Researcher: The target is a helix-turn-helix transcriptional regulator from Phaeodactylibacter sp.: MPKTGRLLLKPLAQAKGLKAKDIARHCDVSLTTVKMWYVHTRRPSIGHLIQLSELLDCTIDELFEDSTDKDE

The starting nanobody, numbered sequentially, is: QVQLVESGGGLVQSGDSLRLSCTASGRTANIKRNGWYRQAPGKRRELVADIFSSGRINYADSVKGRFTISRDNTKDTVYLQMNSLKPEDTAVYYCNAVDKRVMELYWGKGTQVTVSS

The predicted pose of the binder on its target:
Amino acid sequence: MPKTGRLLLKPLAQAKGLKAKDIARHCDVSLTTVKMWYVHTRRPSIGHLIQLSELLDCTIDELFEDSTDKDE
Amino acid sequence: QVQLVESGGGLVQSGDSLRLSCTASGRTANIKRNGWYRQAPGKRRELVADIFSSGRINYADSVKGRFTISRDNTKDTVYLQMNSLKPEDTAVYYCNAVDKRVMELYWGKGTQVTVSS
């Protein structure tokens, strides 16, 4: 189980007033790719995580839920 | 689910200060980010300031040096200290929160700030 947890892209983008198409344009990826990121069927590459962090004015760590794994 | 209530708005004169509060209730342990926004009549809602659970803070250029965001985790309250207010700051101010567990964005109902010249 990943320690960083799920990607918070969708609610963070909503807070910035950014639509999926804005993210796709910024990262130079398809709209489908952004939607896969939203629903966690695909994780962004490290290069895309850097682009997302710049777009959202946050760190890469802030893109993910904290490690609050209940198994520990 | 999280409920947010803003308070502290009002009518003030140019140069005055106000402090807005945004108090969260419900399941608040998982808040990742709090933000303050404002919307003036006929304009789009704009980000004023945000604060992440890490303590990282961002400000809009138009408010840097005049506004300060802070958080009191013991009261589940986020503050916006607004100094040197200008008529251009007149707007409805909204707070929001990003919950990392349920991955949702919650909004408050807003509080009016009016700055007369």
């Amino acid at each position: 189980m990943p320690k960083t947890g799920r990607l918070l892209l969708k609610p963070l983008a909503q807070a910035k007033g950014l639509k999926a198409k804005d993210i796709a344009r910024h990262c130079d990826v398809s709209l489908t790719t952004v939607k896969m990121w939203y629903v966690h069927t695909r994780r962004p590459s490290i290069g895309h995580l850097i682009q997302l962090s710049e777009l959202l004015d946050c760190t890469i760590d802030e893109l993910f839920e904290d490690s609050t794994d209940k198994d520990e | 689910q999280v409920q947010l209530v803003e308070s502290g708005g009002g009518l003030v004169q140019s140069g005055d200060s106000l402090r807005l509060s945004c108090t969260a209730s419900g399941r608040t342990a998982n808040i990742k980010r709090n933000g303050w926004y404002r919307q003036a009549p006929g304009k789009r809602r704009e980000l004023v300031a945000d604060i992440f659970s890490s303590g990282r803070i961002n400000y809009a250029d138009s408010v840097k040096g005049r506004f300060t965001i802070s958080r009191d985790n013991t009261k589940d309250t986020v503050y916006l200290q607004m100094n040197s207010l200008k008529p251009e700051d007149t707007a409805v101010y909204y707070c929001n929160a990003v919950d990392k567990r349920v991955m949702e964005l919650y909004w408050g109902k807003g509080t009016q700030v009016t700055v007369s010249s």

Modeller: Every structure and outcome here is computed, not measured.

Researcher: Does changing the binder's phenylalanine 52 to methionine, arginine 56 to lysine and leucine 105 to glutamine undermine binding?

Modeller: Yes, predicted binding falls sharply. Phe52 and Arg56 originally rest against target Cys58 and Glu62, and Leu105 against target Gln14 and Ala15. The mutant cannot be placed reliably, so the starting design stays.

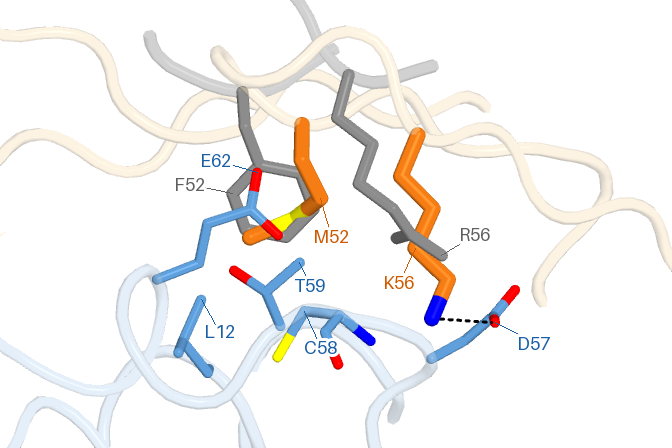
Phenylalanine 52 to methionine and arginine 56 to lysine (old side chains gray, new orange) near target Cys58 and Glu62 (blue). In every panel, a dashed line is a polar contact in that particular model; the text counts only contacts that most of the models share.

Researcher: Could methionine 103 to arginine boost binding?

Modeller: No, it is predicted to reduce binding. Met103, in CDR3, lies against target Arg6, Leu8 and His40. Another positive charge may be unwelcome there, though the mutant's placement is uncertain.

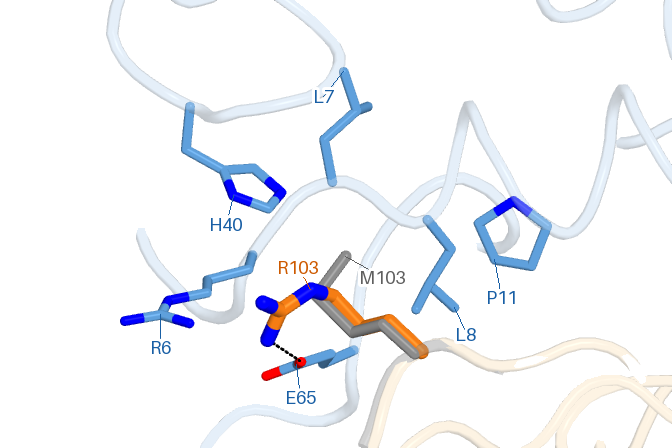
Methionine 103 to arginine, with target Arg6, Leu8 and His40.

Researcher: Evaluate phenylalanine 52 to threonine, serine 53 to isoleucine, serine 54 to threonine and methionine 103 to proline.

Modeller: Predicted affinity decreases greatly, and no dependable complex emerges. Shortening the binder's Phe52 and Met103 plausibly removes packing from two loops at once.

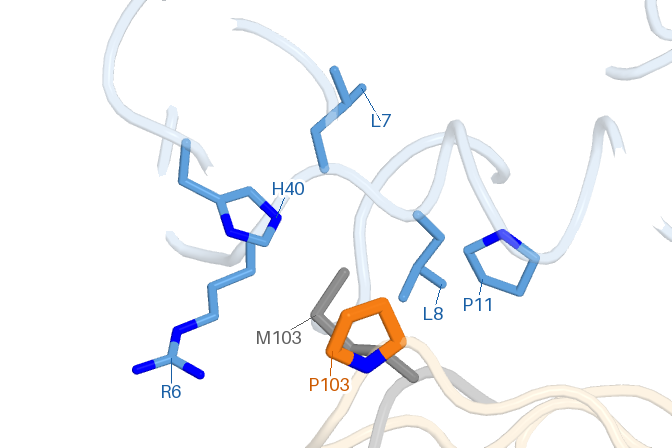
Methionine 103 to proline, with target Arg6, Leu8 and His40.

Researcher: How does serine 54 to threonine alone change binding?

Modeller: It leaves modelled binding about as is. Threonine keeps the hydroxyl that hydrogen-bonds to target Glu62, and its added packing there brings no clear benefit. The binder retains Ser54.

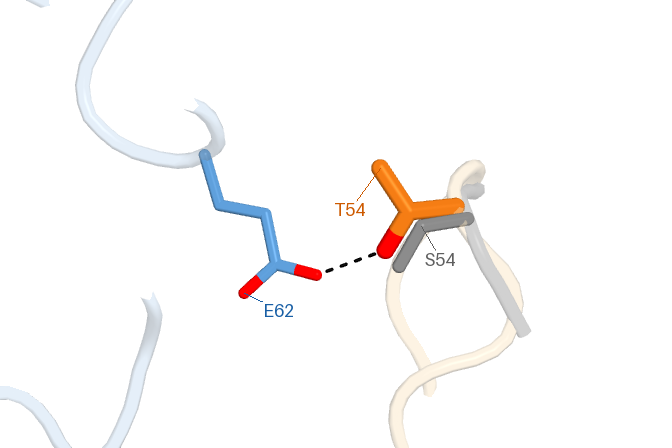
Serine 54 to threonine, with target Glu62.

Researcher: With lysine 32 to threonine, aspartate 50 to asparagine, lysine 100 to tyrosine and glutamate 104 to alanine, is binding kept, gained or lost?

Modeller: A large loss is expected. Both lysines form salt bridges with target Asp66, which their neutral replacements cannot do. That may contribute, but the new contacts are unresolved.

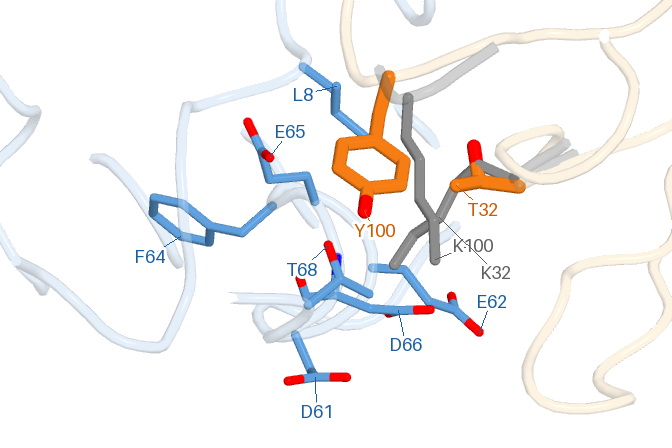
Lysine 100 to tyrosine and lysine 32 to threonine, overlaid on the earlier pose beside target Leu8 and Asp66.

Researcher: Would asparagine 58 to histidine, methionine 103 to leucine and leucine 105 to isoleucine destabilise the complex?

Modeller: Yes, severely in the prediction, which finds no settled arrangement. The binder's Asn58 originally hydrogen-bonds to the backbone of target Asp57. The other two substitutions stay hydrophobic, so shape or that bond may matter.

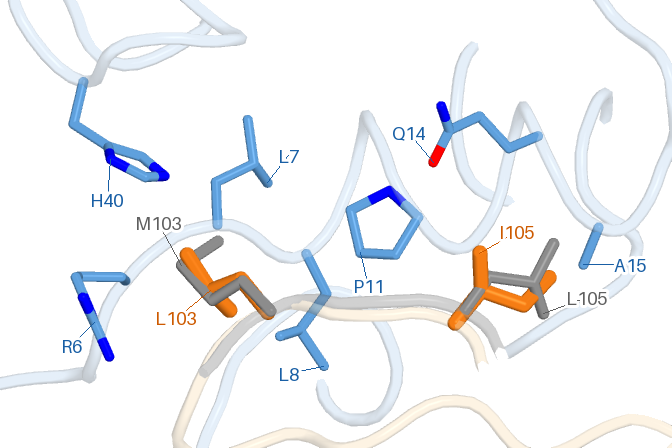
Methionine 103 to leucine and leucine 105 to isoleucine, with target Leu8, Gln14 and Ala15.

Researcher: Do arginine 33 to leucine, serine 54 to glutamine and leucine 105 to methionine undermine the best design so far?

Modeller: Yes, predicted binding is far weaker, with no reliable placement. Glutamine may be too long to reproduce serine's hydrogen bond to target Glu62, but no substitution can be singled out.

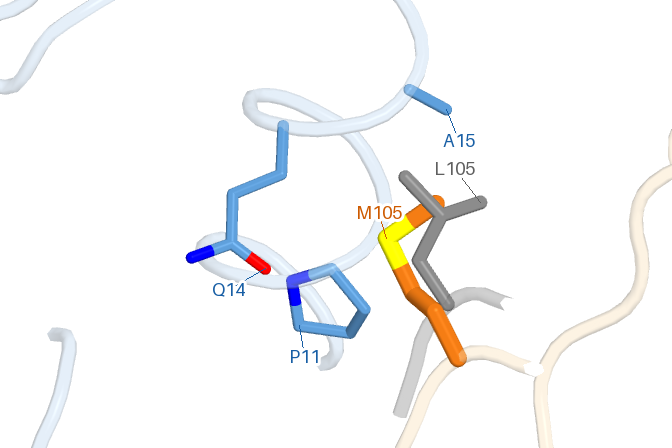
Leucine 105 to methionine, with target Pro11, Gln14 and Ala15.

Researcher: Could arginine 33 to serine, serine 54 to glycine, asparagine 96 to phenylalanine and arginine 101 to tyrosine boost binding?

Modeller: No, computed binding drops steeply, and the geometry is uncertain. Glycine lacks the hydroxyl that bonds to target Glu62, while the binder's short Ser33 probably gives up arginine's contact with target Leu12.

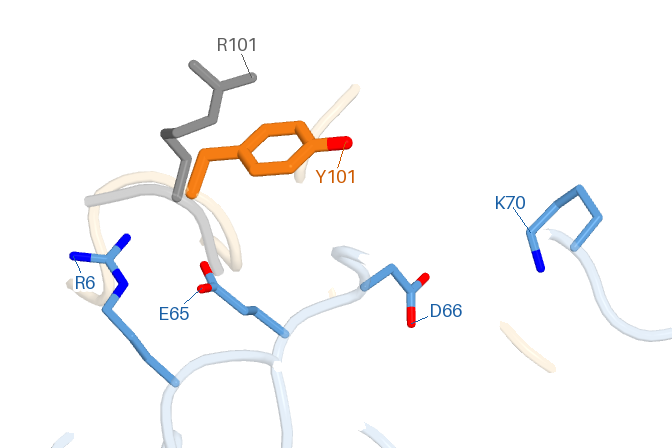
Arginine 101 to tyrosine, with target Arg6 and Glu65.

Researcher: Evaluate the effect of arginine 33 to tyrosine.

Modeller: Predicted affinity increases greatly, making this the best design so far. Arg33, in CDR1, touches target Leu12 but holds a positive charge near target Lys16. Tyrosine lies against both Leu12 and Ala15 of that helix, suggesting better packing and relief from repulsion. The binder's Lys32 also shifts to target Ser67 and Asp69.

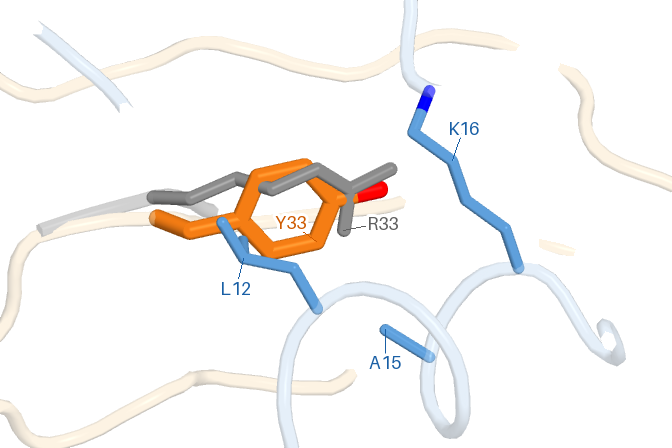
Arginine 33 to tyrosine, with target Leu12, Ala15 and Lys16.

Researcher: With Tyr33 kept, how do lysine 32 to alanine, methionine 103 to glutamine and glutamate 104 to lysine change binding?

Modeller: They boost predicted binding, and all carry forward. Gln103 preserves methionine's packing against target Arg6 and Leu8 while adding hydrogen bonds to target His40 and Glu65, a plausible contribution. Ala32 loses the salt bridge to target Asp69, but the binder's Lys100 takes it up. Position 104 still only grazes target Pro11.

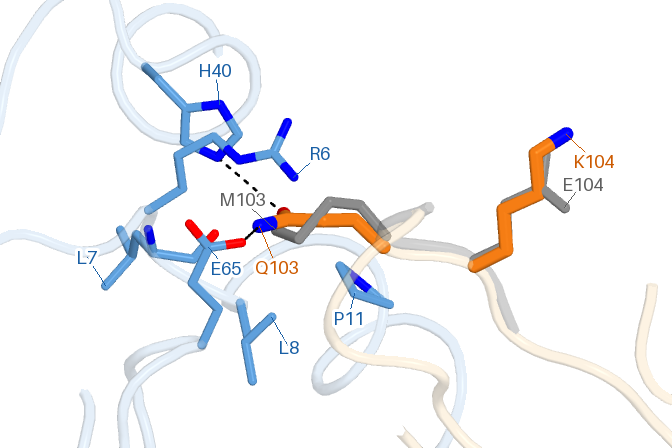
Methionine 103 to glutamine and glutamate 104 to lysine, with target Pro11, His40 and Glu65.

Researcher: Should tyrosine 33 to isoleucine, serine 54 to arginine and leucine 105 to alanine keep, gain or lose binding?

Modeller: A heavy loss is predicted, without a trustworthy pose. The binder's Tyr33 and Leu105 together cover target Leu12, Gln14 and Ala15, which smaller residues may leave exposed. Arginine may also crowd serine's place beside target Glu62.

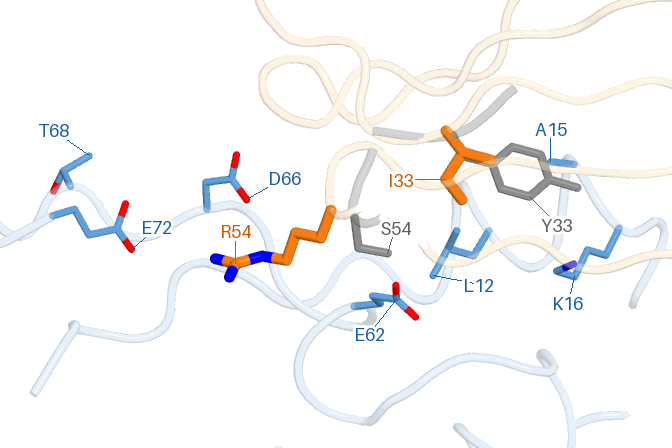
Serine 54 to arginine and tyrosine 33 to isoleucine, with target Leu12, Ala15 and Glu62.

Researcher: Would asparagine 30 to glycine, asparagine 34 to methionine, aspartate 99 to tyrosine and arginine 101 to tyrosine destabilise the complex?

Modeller: No, the modelled complex is stabilised, and this becomes the best design so far. Tyr101 keeps the backbone hydrogen bond to target Arg6 and adds packing against target Glu65. Tyr99 merely brushes target Leu8, and positions 30 and 34 still make no steady contact. Elsewhere, the binder's Tyr33, Asn96 and Val98 gain contacts along the target helix, so the benefit may be partly indirect.

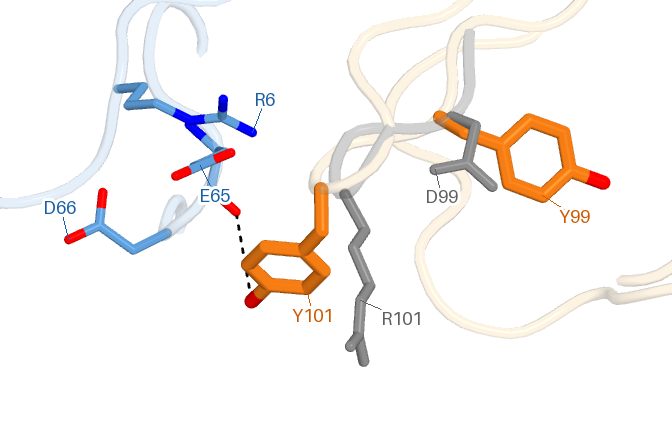
Arginine 101 to tyrosine and aspartate 99 to tyrosine, with target Arg6, Glu65 and Asp66.

Researcher: Do tyrosine 33 to leucine, tyrosine 101 to arginine, glutamine 103 to alanine and leucine 105 to valine undermine that design?

Modeller: Yes, predicted binding is far weaker. Leu33 reaches target Leu12 but no longer Ala15 or Lys16. Arg101 and Ala103 give up contacts with target Glu65, and new salt bridges to target Asp66 and Asp69 apparently cannot compensate.

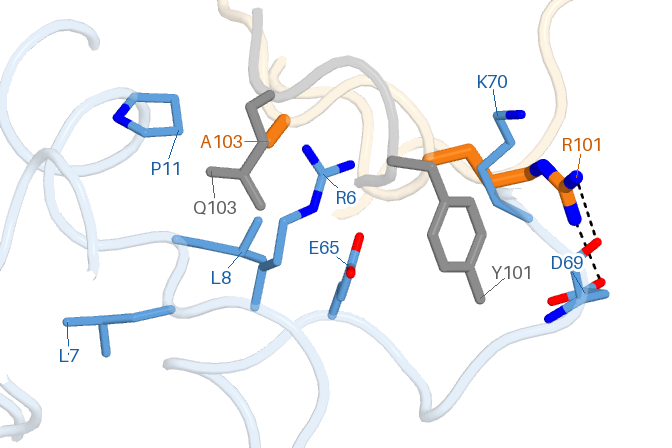
Tyrosine 101 to arginine and glutamine 103 to alanine, with target Arg6, Glu65 and Asp69.

Researcher: Could aspartate 50 to tryptophan, glycine 55 to aspartate, arginine 56 to histidine and asparagine 58 to histidine boost binding?

Modeller: No, they are expected to reduce it. In CDR2, Asp55 gains a salt bridge to target Lys70, but the bridges from Asp50 to target Lys16 and from Arg56 to target Glu62 disappear. The replacement packing and hydrogen bonding may be worth less.

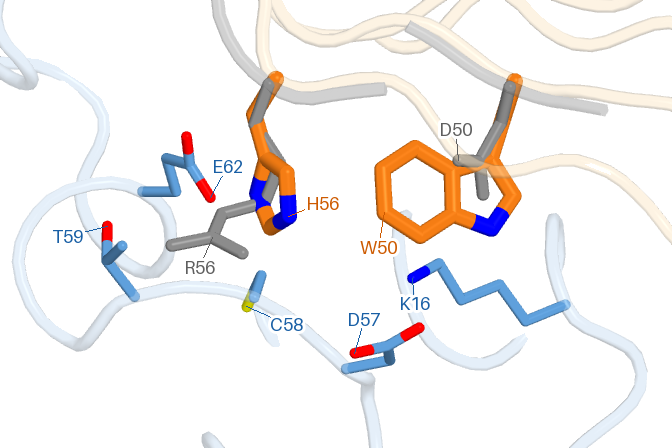
Arginine 56 to histidine and aspartate 50 to tryptophan, with target Lys16, Asp57 and Glu62.

Researcher: Evaluate tyrosine 33 to proline, phenylalanine 52 to methionine, lysine 100 to asparagine and glutamine 103 to tyrosine.

Modeller: Computed affinity decreases sharply, and the mutant's position is unclear. It removes aromatic rings that meet target Leu12 and the charge that pairs with target Asp69, any of which could matter.

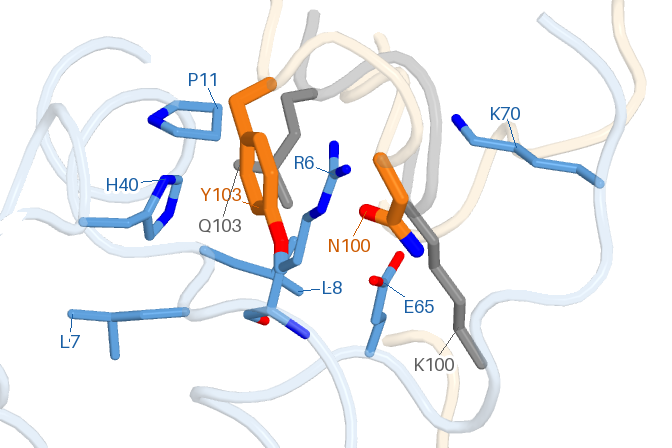
Glutamine 103 to tyrosine and lysine 100 to asparagine, with target Arg6 and Glu65.

Researcher: How do phenylalanine 52 to asparagine, lysine 100 to tyrosine and glutamine 103 to valine change binding?

Modeller: They badly erode predicted binding, leaving no credible pose. Asparagine probably replaces the ring poorly against target Leu12 and Cys58. Tyrosine cannot form a salt bridge with target Asp69, and valine's side chain cannot hydrogen-bond to target Glu65.

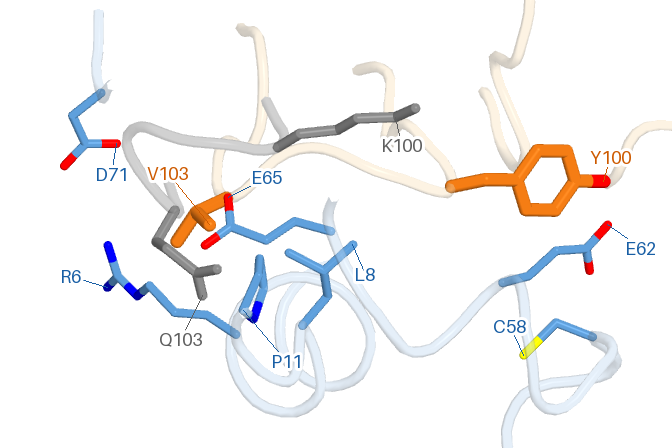
Glutamine 103 to valine and lysine 100 to tyrosine, with target Arg6, Leu8 and Glu65.

Researcher: Is binding kept, gained or lost with aspartate 50 to tyrosine, asparagine 58 to leucine, valine 98 to serine and lysine 100 to phenylalanine?

Modeller: Much is predicted to be lost. Polar partners of target Lys16, Asp57 and Asp69 become more hydrophobic, while the valine against target Pro11 and Leu12 turns polar. That suggests mismatched chemistry, though the new contacts are uncertain.

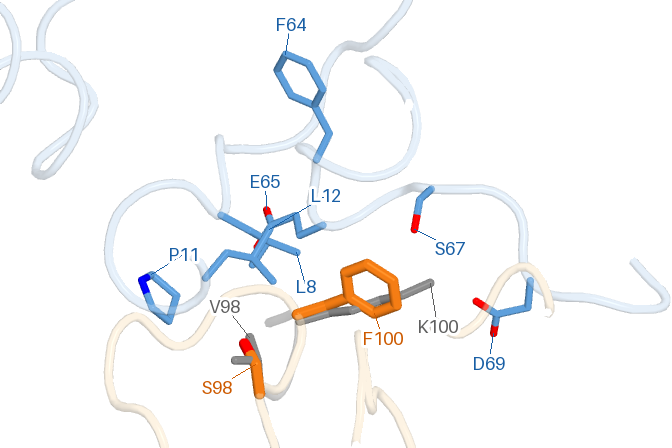
Lysine 100 to phenylalanine and valine 98 to serine, overlaid on the earlier pose beside target Pro11, Leu12 and Asp69.

Researcher: Would threonine 28 to serine, alanine 29 to serine, tyrosine 101 to arginine and glutamine 103 to alanine destabilise the complex?

Modeller: Yes, the modelled complex is much less stable. Binder positions 28 and 29 have no steady contact before or after. The other substitutions again lose packing and hydrogen bonding at target Glu65, implicating that pair without separating them.

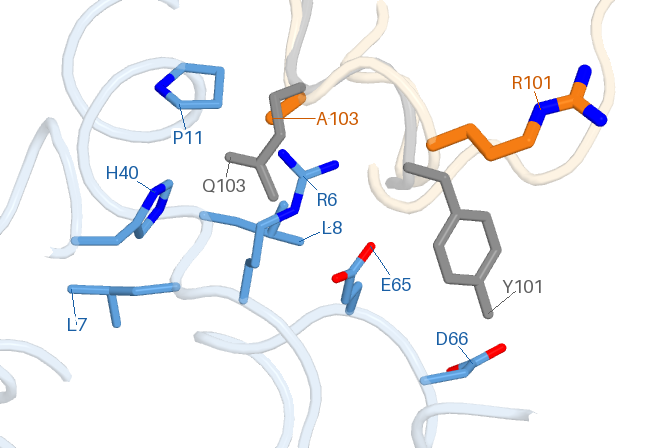
Glutamine 103 to alanine and tyrosine 101 to arginine, with target Arg6 and Glu65.

Researcher: Which design is best overall?

Modeller: The one carrying Gly30, Ala32, Tyr33, Met34, Tyr99, Tyr101, Gln103 and Lys104. It has a confidently modelled interface and far better predicted binding than the start: QVQLVESGGGLVQSGDSLRLSCTASGRTAGIAYMGWYRQAPGKRRELVADIFSSGRINYADSVKGRFTISRDNTKDTVYLQMNSLKPEDTAVYYCNAVYKYVQKLYWGKGTQVTVSS

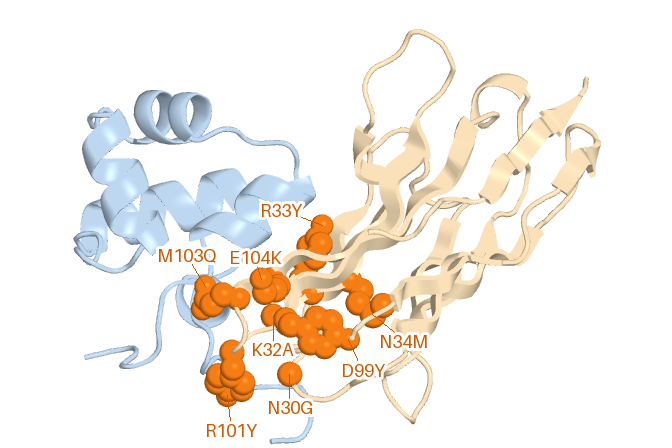
The final complex, with the target pale blue, the binder pale orange and substituted side chains as orange spheres.

Researcher: What does this target want from a binder?

Modeller: The predictions most clearly favor tyrosine over arginine at binder position 33, against target Leu12, Ala15 and Lys16. Around that helix, the binder keeps hydrophobic Phe52, Val98 and Leu105, with acidic Asp50 facing the target's lysine.

For the target's acidic residues, the predictions favor hydrogen-bond donors and well-placed positive charges: a small hydroxyl side chain at 54 and Arg56 for target Glu62, Lys100 for target Asp69, and Gln103, alongside the Tyr101 ring, for target Glu65.

They disfavor arginine at 103 and, on evidence from combined substitutions only, shrinking the packing residues or replacing the salt bridges at binder positions 50, 56 and 100 with neutral side chains.